Side-chain replacements in a nanobody against a Treponema lecithinolyticum YhcH/YjgK/YiaL family protein

Target sequence: MIFDTLENLSKYEAVLSGVKEAVRVLKETDLKSLEKGSYETQNKCCKYNINEYTSANDKRFEIHKKAADIQIVLSGTEKMEYLPRSFASRAGEYDEKKDVAFFEASGSLSFTAEPGFFVIFFPGEPHRPGLCAQNPEKIKKVIFKIIAE

Starting nanobody (VHH) sequence: QVQLQESGGGLVQAGGSLTLSCAVSGLTVRLLSMGWFRQAPGKEREFVAAIDLVFGDTYYTDSVKGRFTISRDNAKNTVFLQMNSLKPEDTAVYYCAASRVLIPRFSSRESYYDYWGQGTQVTVSS

Co-folded model of the target and the binder:
């Protein structure tokens, strides 16, 4: 898991090949004005979702098997949780079409995500996004989905 | 609360130069973009220039391109507008603006800017 300021995102191009495309999209696309949905990029291994939701504390931990996530809050503030160890063996049934499995856990690293930051969750890393930082709040977020070649 | 204060305005002869500065105080949020707008007498406020505080990209309206330069002092929360080859048409009140939004095309839309200064007068005499 990587959590850093957006101005440092390009430093991670060697760590995750999709970072270069994410930086290009951030520079060239008015992401805040896009409707909720799924979008293609010039790199077939990089897609992104625009999500809109209200933060809530009833979220579960999730794991992705195929994609790395680059998550960037465009509007609002949410809390995210991360488990530094793989809990994949404890996950529920894997949904192949959504690339997700869910499970319940406690005792995790937490941090606040807001505009100006990014987080990278690699495949197999348990994470719990969309939590209330304080009160329920409207969130707009871009999630870059990076698949390996 | 975030406050923006412009300075450096004044009277200048056509062909002259002027540097505007915008100091930011009361920072309680991260700013991702800053820009300059201007309003001439009897006209709507128009976009002049913007700088992306994350990647350092700059944007200019066509009428000032090549004459004006927006820049930032990384050591301070200050943004500058260097105005060269000034024309009487550049006479306006210049406003500093700041945003919590990072978008490459936000520069022309005032609705993306959350914070505004009170303005500084620039007068270019012929």
């Amino acid at each position: 898991m990587i959590f850093d300021t957006l101005e440092n995102l390009s430093k991670y191009e060697a760590v995750l090949s999709g970072v270069k495309e994410a930086v290009r999209v951030l520079k060239e696309t008015d992401l805040k004005s896009l409707e909720k949905g799924s979008y293609e990029t010039q790199n077939k291994c990089c897609k992104y979702n625009i999500n809109e939701y209200t933060s809530a504390n009833d979220k579960r931990f999730e794991i992705h098997k195929k994609a790395a996530d680059i998550q960037i809050v465009l509007s609002g503030t949410e809390k995210m949780e991360y488990l530094p160890r793989s809990f994949a063996s404890r996950a529920g049934e894997y949904d192949e079409k959504k690339d997700v499995a869910f499970f319940e856990a406690s005792g995790s690293l937490s941090f606040t995500a807001e505009p100006g930051f990014f987080v990278i969750f690699f495949p197999g890393e348990p994470h719990r996004p969309g939590l209330c930082a304080q009160n329920p709040e409207k969130i707009k977020k871009v999630i870059f989905k990076i698949i390996a070649e | 609360q975030v406050q923006l204060q412009e300075s450096g305005g004044g009277l200048v002869q056509a062909g002259g130069s002027l540097t505007l500065s915008c100091a930011v105080s009361g920072l309680t949020v991260r700013l991702l973009s800053m820009g300059w707008f201007r309003q001439a007498p009897g006209k709507e406020r128009e976009f002049v220039a913007a700088i992306d505080l994350v990647f350092g990209d700059t944007y200019y309206t066509d009428s000032v391109k090549g004459r004006f330069t927006i820049s930032r002092d990384n050591a301070k929360n200050t943004v500058f507008l260097q105005m060269n080859s000034l024309k009487p048409e550049d006479t306006a009140v210049y406003y500093c603006a700041a945003s919590r939004v990072l978008i490459p095309r936000f520069s022309s839309r005032e609705s993306y800017y959350d914070y505004w200064g009170q303005g500084t007068q620039v007068t270019v005499s012929s």

The site on this YhcH/YjgK/YiaL family protein took in helical residues (L6, E7, V23, L26, K27, E28, K32, S33), strand residues (T5, L74, F117) and loop residues (T29, D30, E114, P115, G116). Numbering runs sequentially along each chain, with no antibody scheme. All structures and effects on binding described here were computed, not measured.

In the starting model, the binder's CDR1 set R30 against target T5 and G116, and L32 against P115 and G116. In CDR2, V54 rested on target L6 and E7, and F55 on V23, L26 and K27. In CDR3, V101 met target K32, P104 lay against K27 and T29, and Y112 hydrogen-bonded to D30 while leaning on K32.

The first variant, V101E+P104H, was expected to reduce affinity. Binder V101 had packed against target K32 and P104 against K27 and T29, but the new complex could not be placed reliably. A glutamate near a lysine looks attractive, yet a lysine's stem is nonpolar and may suit valine better. The bulkier histidine could equally have been responsible.

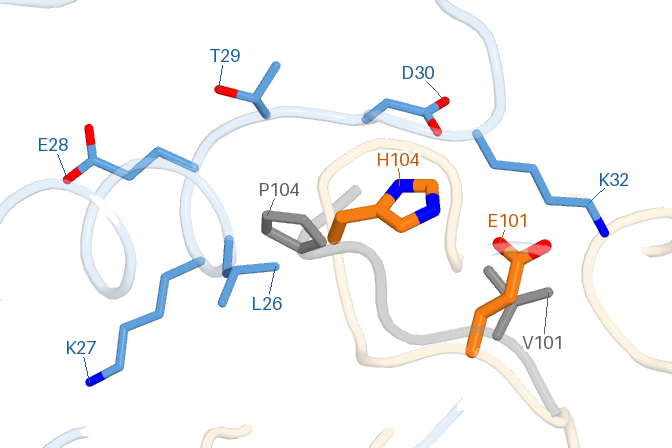
V101E+P104H laid onto the earlier pose by target K27, T29 and K32, with old side chains gray, new ones orange and target residues blue. These views use one predicted model apiece and draw its polar contacts as dashes; the text goes by what most predictions agree on, which may be fewer bonds.

F55E+I103H was also expected to reduce affinity. The binder's F55 ring had covered target V23, L26 and K27, while I103 had no lasting contact. No dependable binding arrangement emerged, plausibly because a carboxylate is costly to bury against valine and leucine.

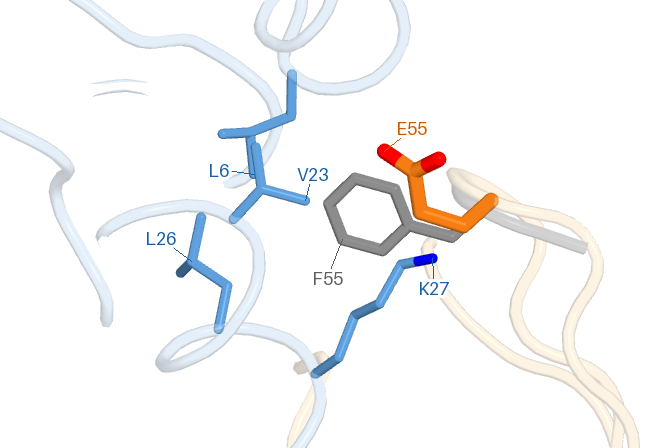
F55E laid onto the earlier pose near target V23, L26 and K27.

With F55V+Y112N, expected affinity fell, and the docking was again uncertain. Valine kept binder position 55 hydrophobic but offered much less surface to target V23, L26 and K27. Asparagine can hydrogen-bond, but probably lacked the tyrosine's reach to target D30 and its flat face for K32. The two effects could not be separated.

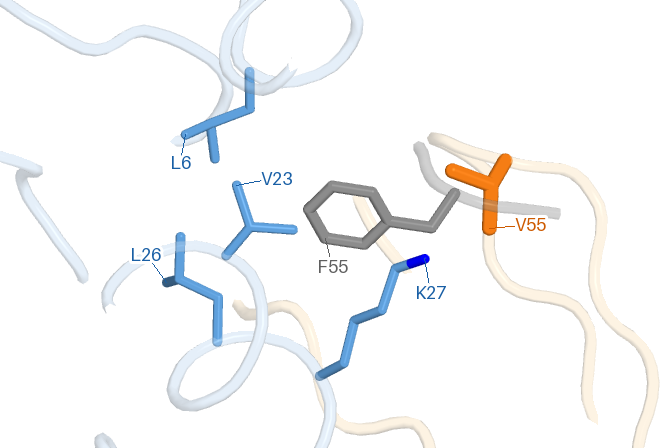
F55V beside target L6, V23, L26 and K27.

D52N+P104V was expected to enhance affinity and became the best design so far. Binder position 52 had no stable contact before or after. Where P104 had met target K27 and T29, V104 lay along K27, E28, T29 and D30, and binder R30 also gained packing on target F117. A small branched side chain seemed to fit this helix end well, although removing the charge at 52 may have contributed.

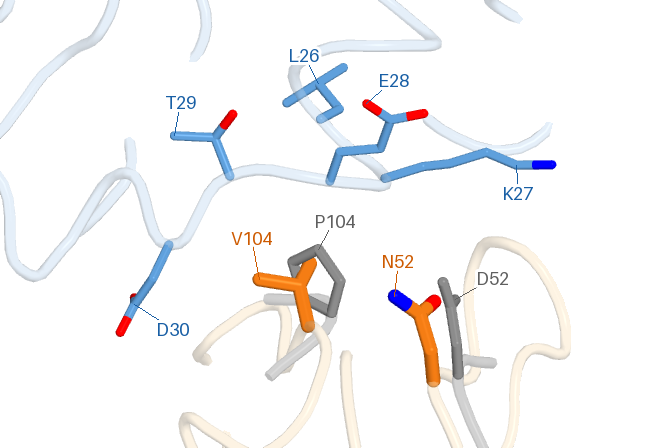
D52N+P104V with the target stretch from L26 to D30.

Adding R109P was expected to enhance affinity further, so it too was carried forward. Binder R109 had only grazed target S33, and the proline made no persistent contact, but binder Y112 regained the packing on target K32 seen in the starting model. Proline restricts the backbone, so it may have helped by holding CDR3 in a useful shape.

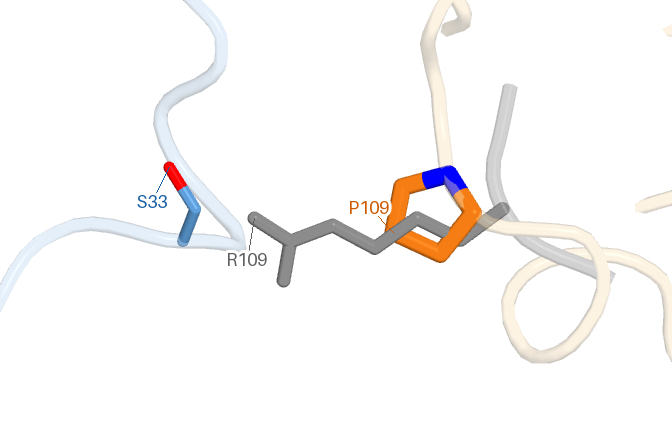
R109P near target S33.

V104P+S111E was expected to reduce affinity relative to that design. The restored proline met only target D30, where valine had spanned K27 to D30, and binder position 111 had no regular contact in either form. Binder R100 lost a salt bridge to target E114, and Y112 lost its packing on K32, suggesting a disturbance across CDR3.

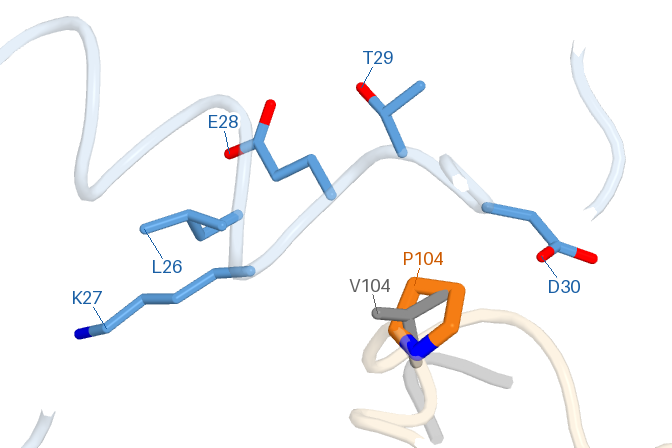
V104P against target residues L26 to D30.

A large reduction in affinity was expected for R100K+Y112F. Binder R100 had paired with target E114 and packed on P115, while Y112 had hydrogen-bonded to D30 and packed on D30 and K32. The variant had no trustworthy docked structure. Both replacements look conservative, but lysine lacks arginine's broad, flat charged group and phenylalanine lacks tyrosine's hydroxyl. Either loss could have mattered.

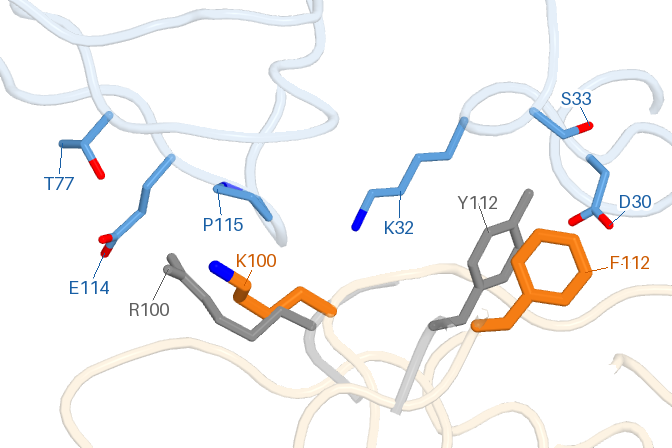
R100K+Y112F with target D30, K32, S33, E114 and P115.

V101N+L102I lowered the expected affinity. Binder N101 still lay against target K32, as valine had, but L102's packing on target L26 gave way to glancing contacts from isoleucine with L6 and L26. Binder Y112 also came off K32. Branching closer to the backbone may have fitted L26 less well, and the polar asparagine may have been a poorer neighbor for the lysine stem.

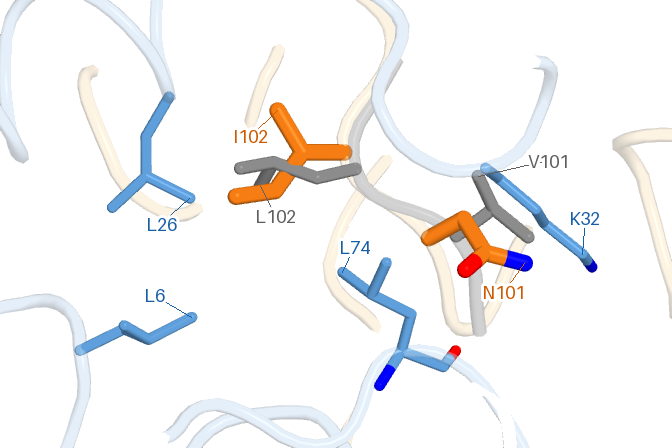
V101N+L102I among target L6, L26, K32 and L74.

For F55L+R105L, the expectation was reduced affinity. The nanobody docked differently: binder position 55 left target V23, L26 and K27 for K11 and Y12, and position 105 went from brushing E28 to packing on F117. These contacts belonged to another binding mode, so they said little about how leucine would fit the original site.

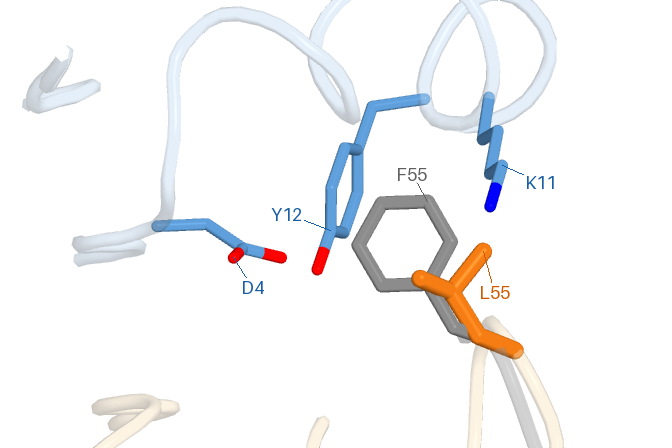
F55L near target D4, K11 and Y12, with the old binder laid onto the new pose.

L32K+Y112W was expected to reduce affinity sharply, and its placement on the target was unresolved. Binder L32 had rested on target P115 and G116, which offer no side-chain charge to pair with a lysine. Tryptophan at binder position 112 gave up the hydroxyl that could bond to target D30 and added bulk beside K32. Both were plausible causes.

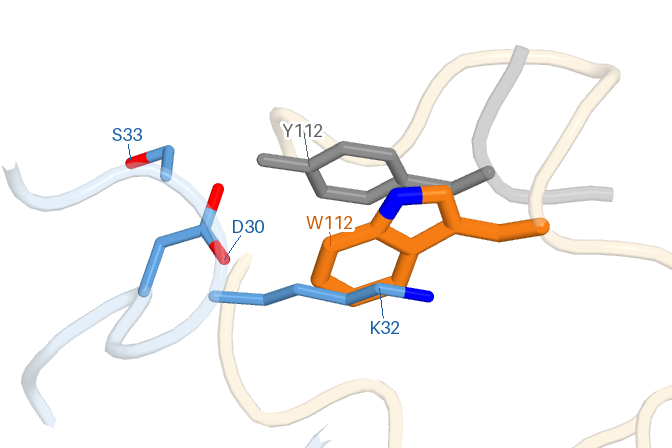
Y112W beside target D30, K32 and S33.

The single replacement V54L was expected to reduce affinity. Leucine packed on target L6 and E7 just as valine had, but binder L32 lost target P115 and binder V104 lost target K27. The longer side chain may have nudged the nanobody away from its other contacts.

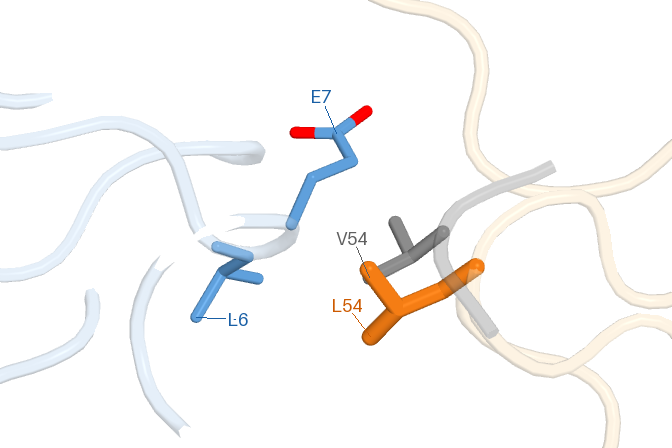
V54L against target L6 and E7.

Expected affinity dropped steeply with F55S+R105K, and no binding geometry could be assigned with confidence. Binder R105 had only skimmed target E28, and lysine kept its charge. The likelier cause was therefore the small polar serine, which could hardly cover target V23, L26 and K27 as F55 had.

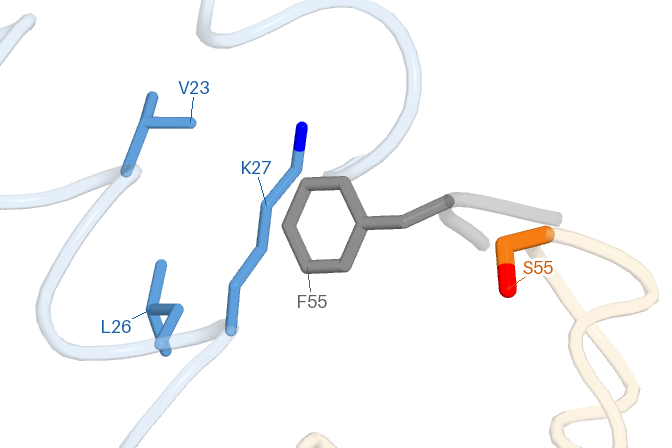
F55S near target V23, L26 and K27.

V104P+R105G was expected to reduce affinity. Binder P104 kept target T29 and D30 but missed the valine's contacts with K27 and E28, and glycine gave up R105's faint touch on E28. The salt bridge from binder R100 to target E114 disappeared again, though the glycine's flexibility complicated the interpretation.

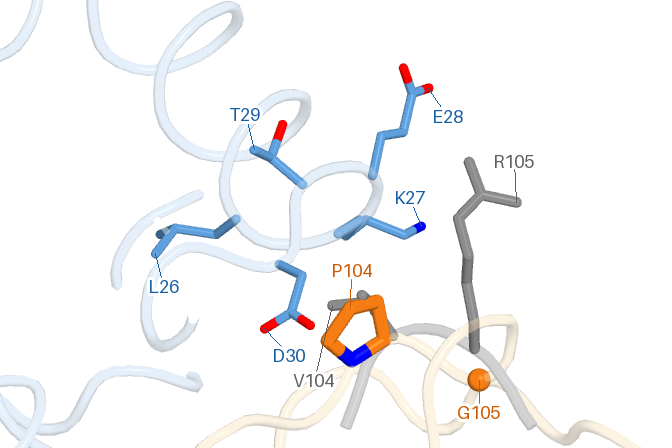
V104P+R105G alongside target L26 to D30.

On its own, V104P was likewise expected to reduce affinity. Proline reached target E28, T29 and D30 but not K27. Binder R30 lost target G116, and binder R100 again lost its bridge to E114. This isolated the preference for valine at 104, and suggested that proline's backbone constraint affected contacts well beyond its own.

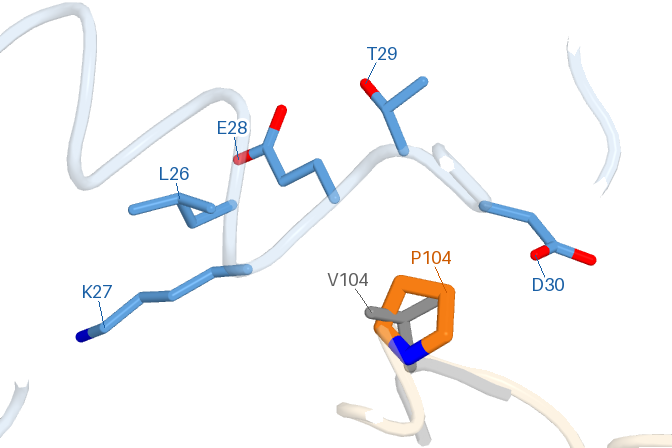
V104P with target L26, K27, E28, T29 and D30.

V54G+S108Y brought a large expected reduction in affinity, with no well-defined complex. Glycine removed the binder side chain that had sat on target L6 and E7, and probably loosened CDR2. Binder S108 had made no consistent contact, but a bulky tyrosine there could also have interfered.

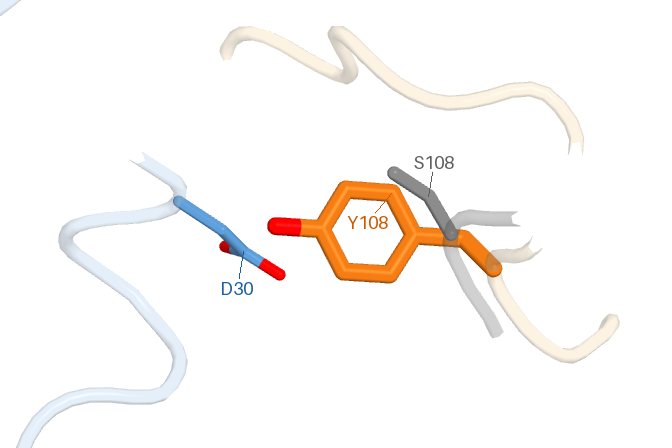
S108Y laid onto the earlier pose near target D30.

D57N+Y59K was expected to reduce affinity. Binder position 57 still just brushed target K27, and 59 remained without a firm contact. New hydrogen bonds joined binder R30 to the target G116 backbone and the binder V104 backbone to target D30. However, binder L102 left target L26, and Y112 lost both its hydrogen bond and its packing at D30. Those losses apparently outweighed the gains.

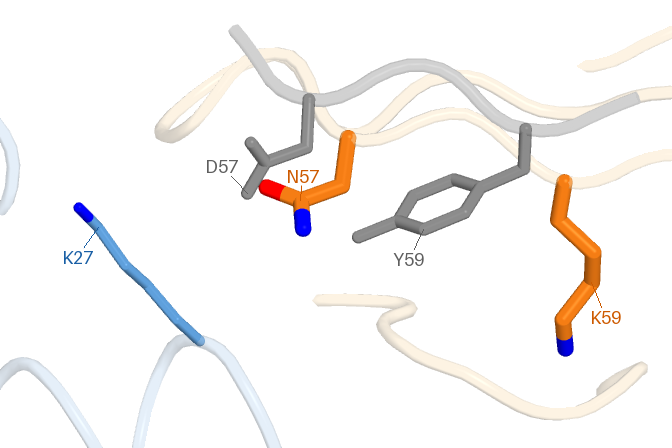
D57N+Y59K near target K27.

Reduced affinity was also expected for L53I+S108Y. Binder position 53 lost a marginal contact with target E7. Unlike the serine, Y108 hydrogen-bonded to and packed on target D30, but binder Y112 lost its packing on D30 and K32, as if the tyrosines competed for space. Since Y108 allowed docking here, V54G became the stronger suspect in its earlier pairing.

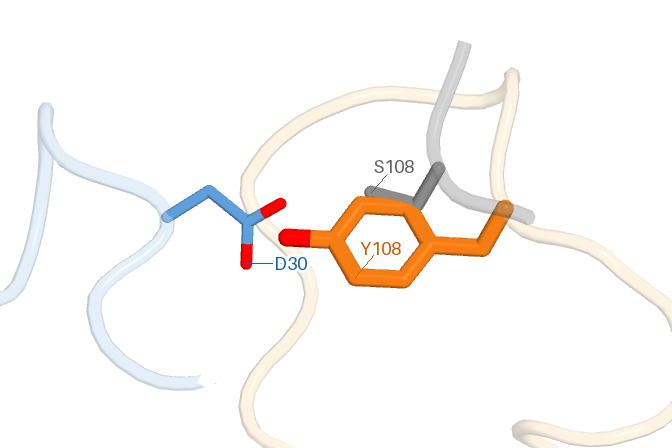
S108Y beside target D30.

D57S+F106S was expected to enhance affinity greatly and became the best design so far. Binder D57 had been in slight contact with target K27, F106 had no sustained contact, and neither serine held one. Contacts at these positions did not explain the gain. Smaller polar side chains may have let the loops settle better, but neither replacement was tested alone.

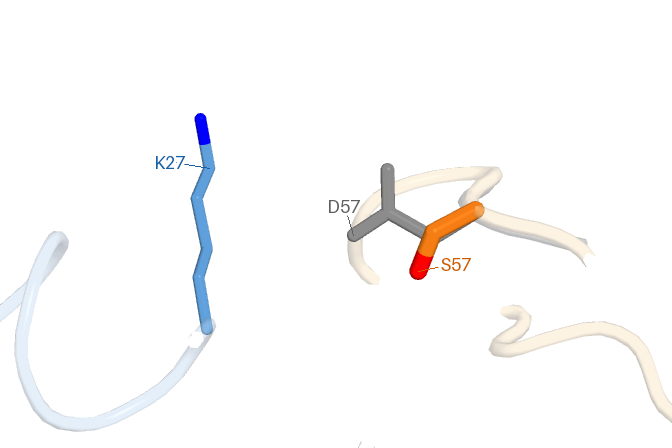
D57S near target K27.

That variant was the best overall. It carried D52N+D57S+P104V+F106S+R109P, had a confidently modelled interface, and was expected to bind far more tightly than the starting nanobody.

Final nanobody sequence: QVQLQESGGGLVQAGGSLTLSCAVSGLTVRLLSMGWFRQAPGKEREFVAAINLVFGSTYYTDSVKGRFTISRDNAKNTVFLQMNSLKPEDTAVYYCAASRVLIVRSSSPESYYDYWGQGTQVTVSS

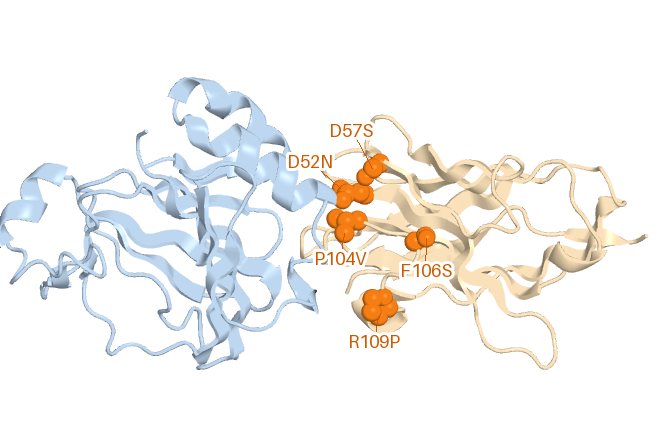
The whole final complex, with the target pale blue, the binder pale orange and side chains that differ from the start as orange spheres.

The predictions favored a binder with closely fitted nonpolar contacts. In the final model, binder F55 covered target L26 and K27, V54 sat on L6 and E7, L32 on P115 and G116, V101 on K32, L102 on L26, and V104 along K27 to D30. Single replacements supported valine over leucine at 54 and over proline at 104. The case for an aromatic ring at 55, and for keeping 32, 101 and 102 nonpolar, rested on paired replacements.

Around that packing, the favored design met the target's acidic residues with arginines and a tyrosine. Binder R30 formed a salt bridge with target E7 while packing on T5, G116 and F117. Binder R100 bridged to target E114, and R105 to D30. Binder Y112 hydrogen-bonded to target D30 and the S33 backbone and packed on D30 and K32, and every variant replacing it fared worse, though always with a second change. Away from direct contact, the predictions favored proline at binder position 109 and the pair of serines at 57 and 106. They argued against shrinking or charging position 55, lengthening or removing the side chain at 54, returning proline to 104, and gaining new hydrogen bonds at the cost of Y112's hold on the target.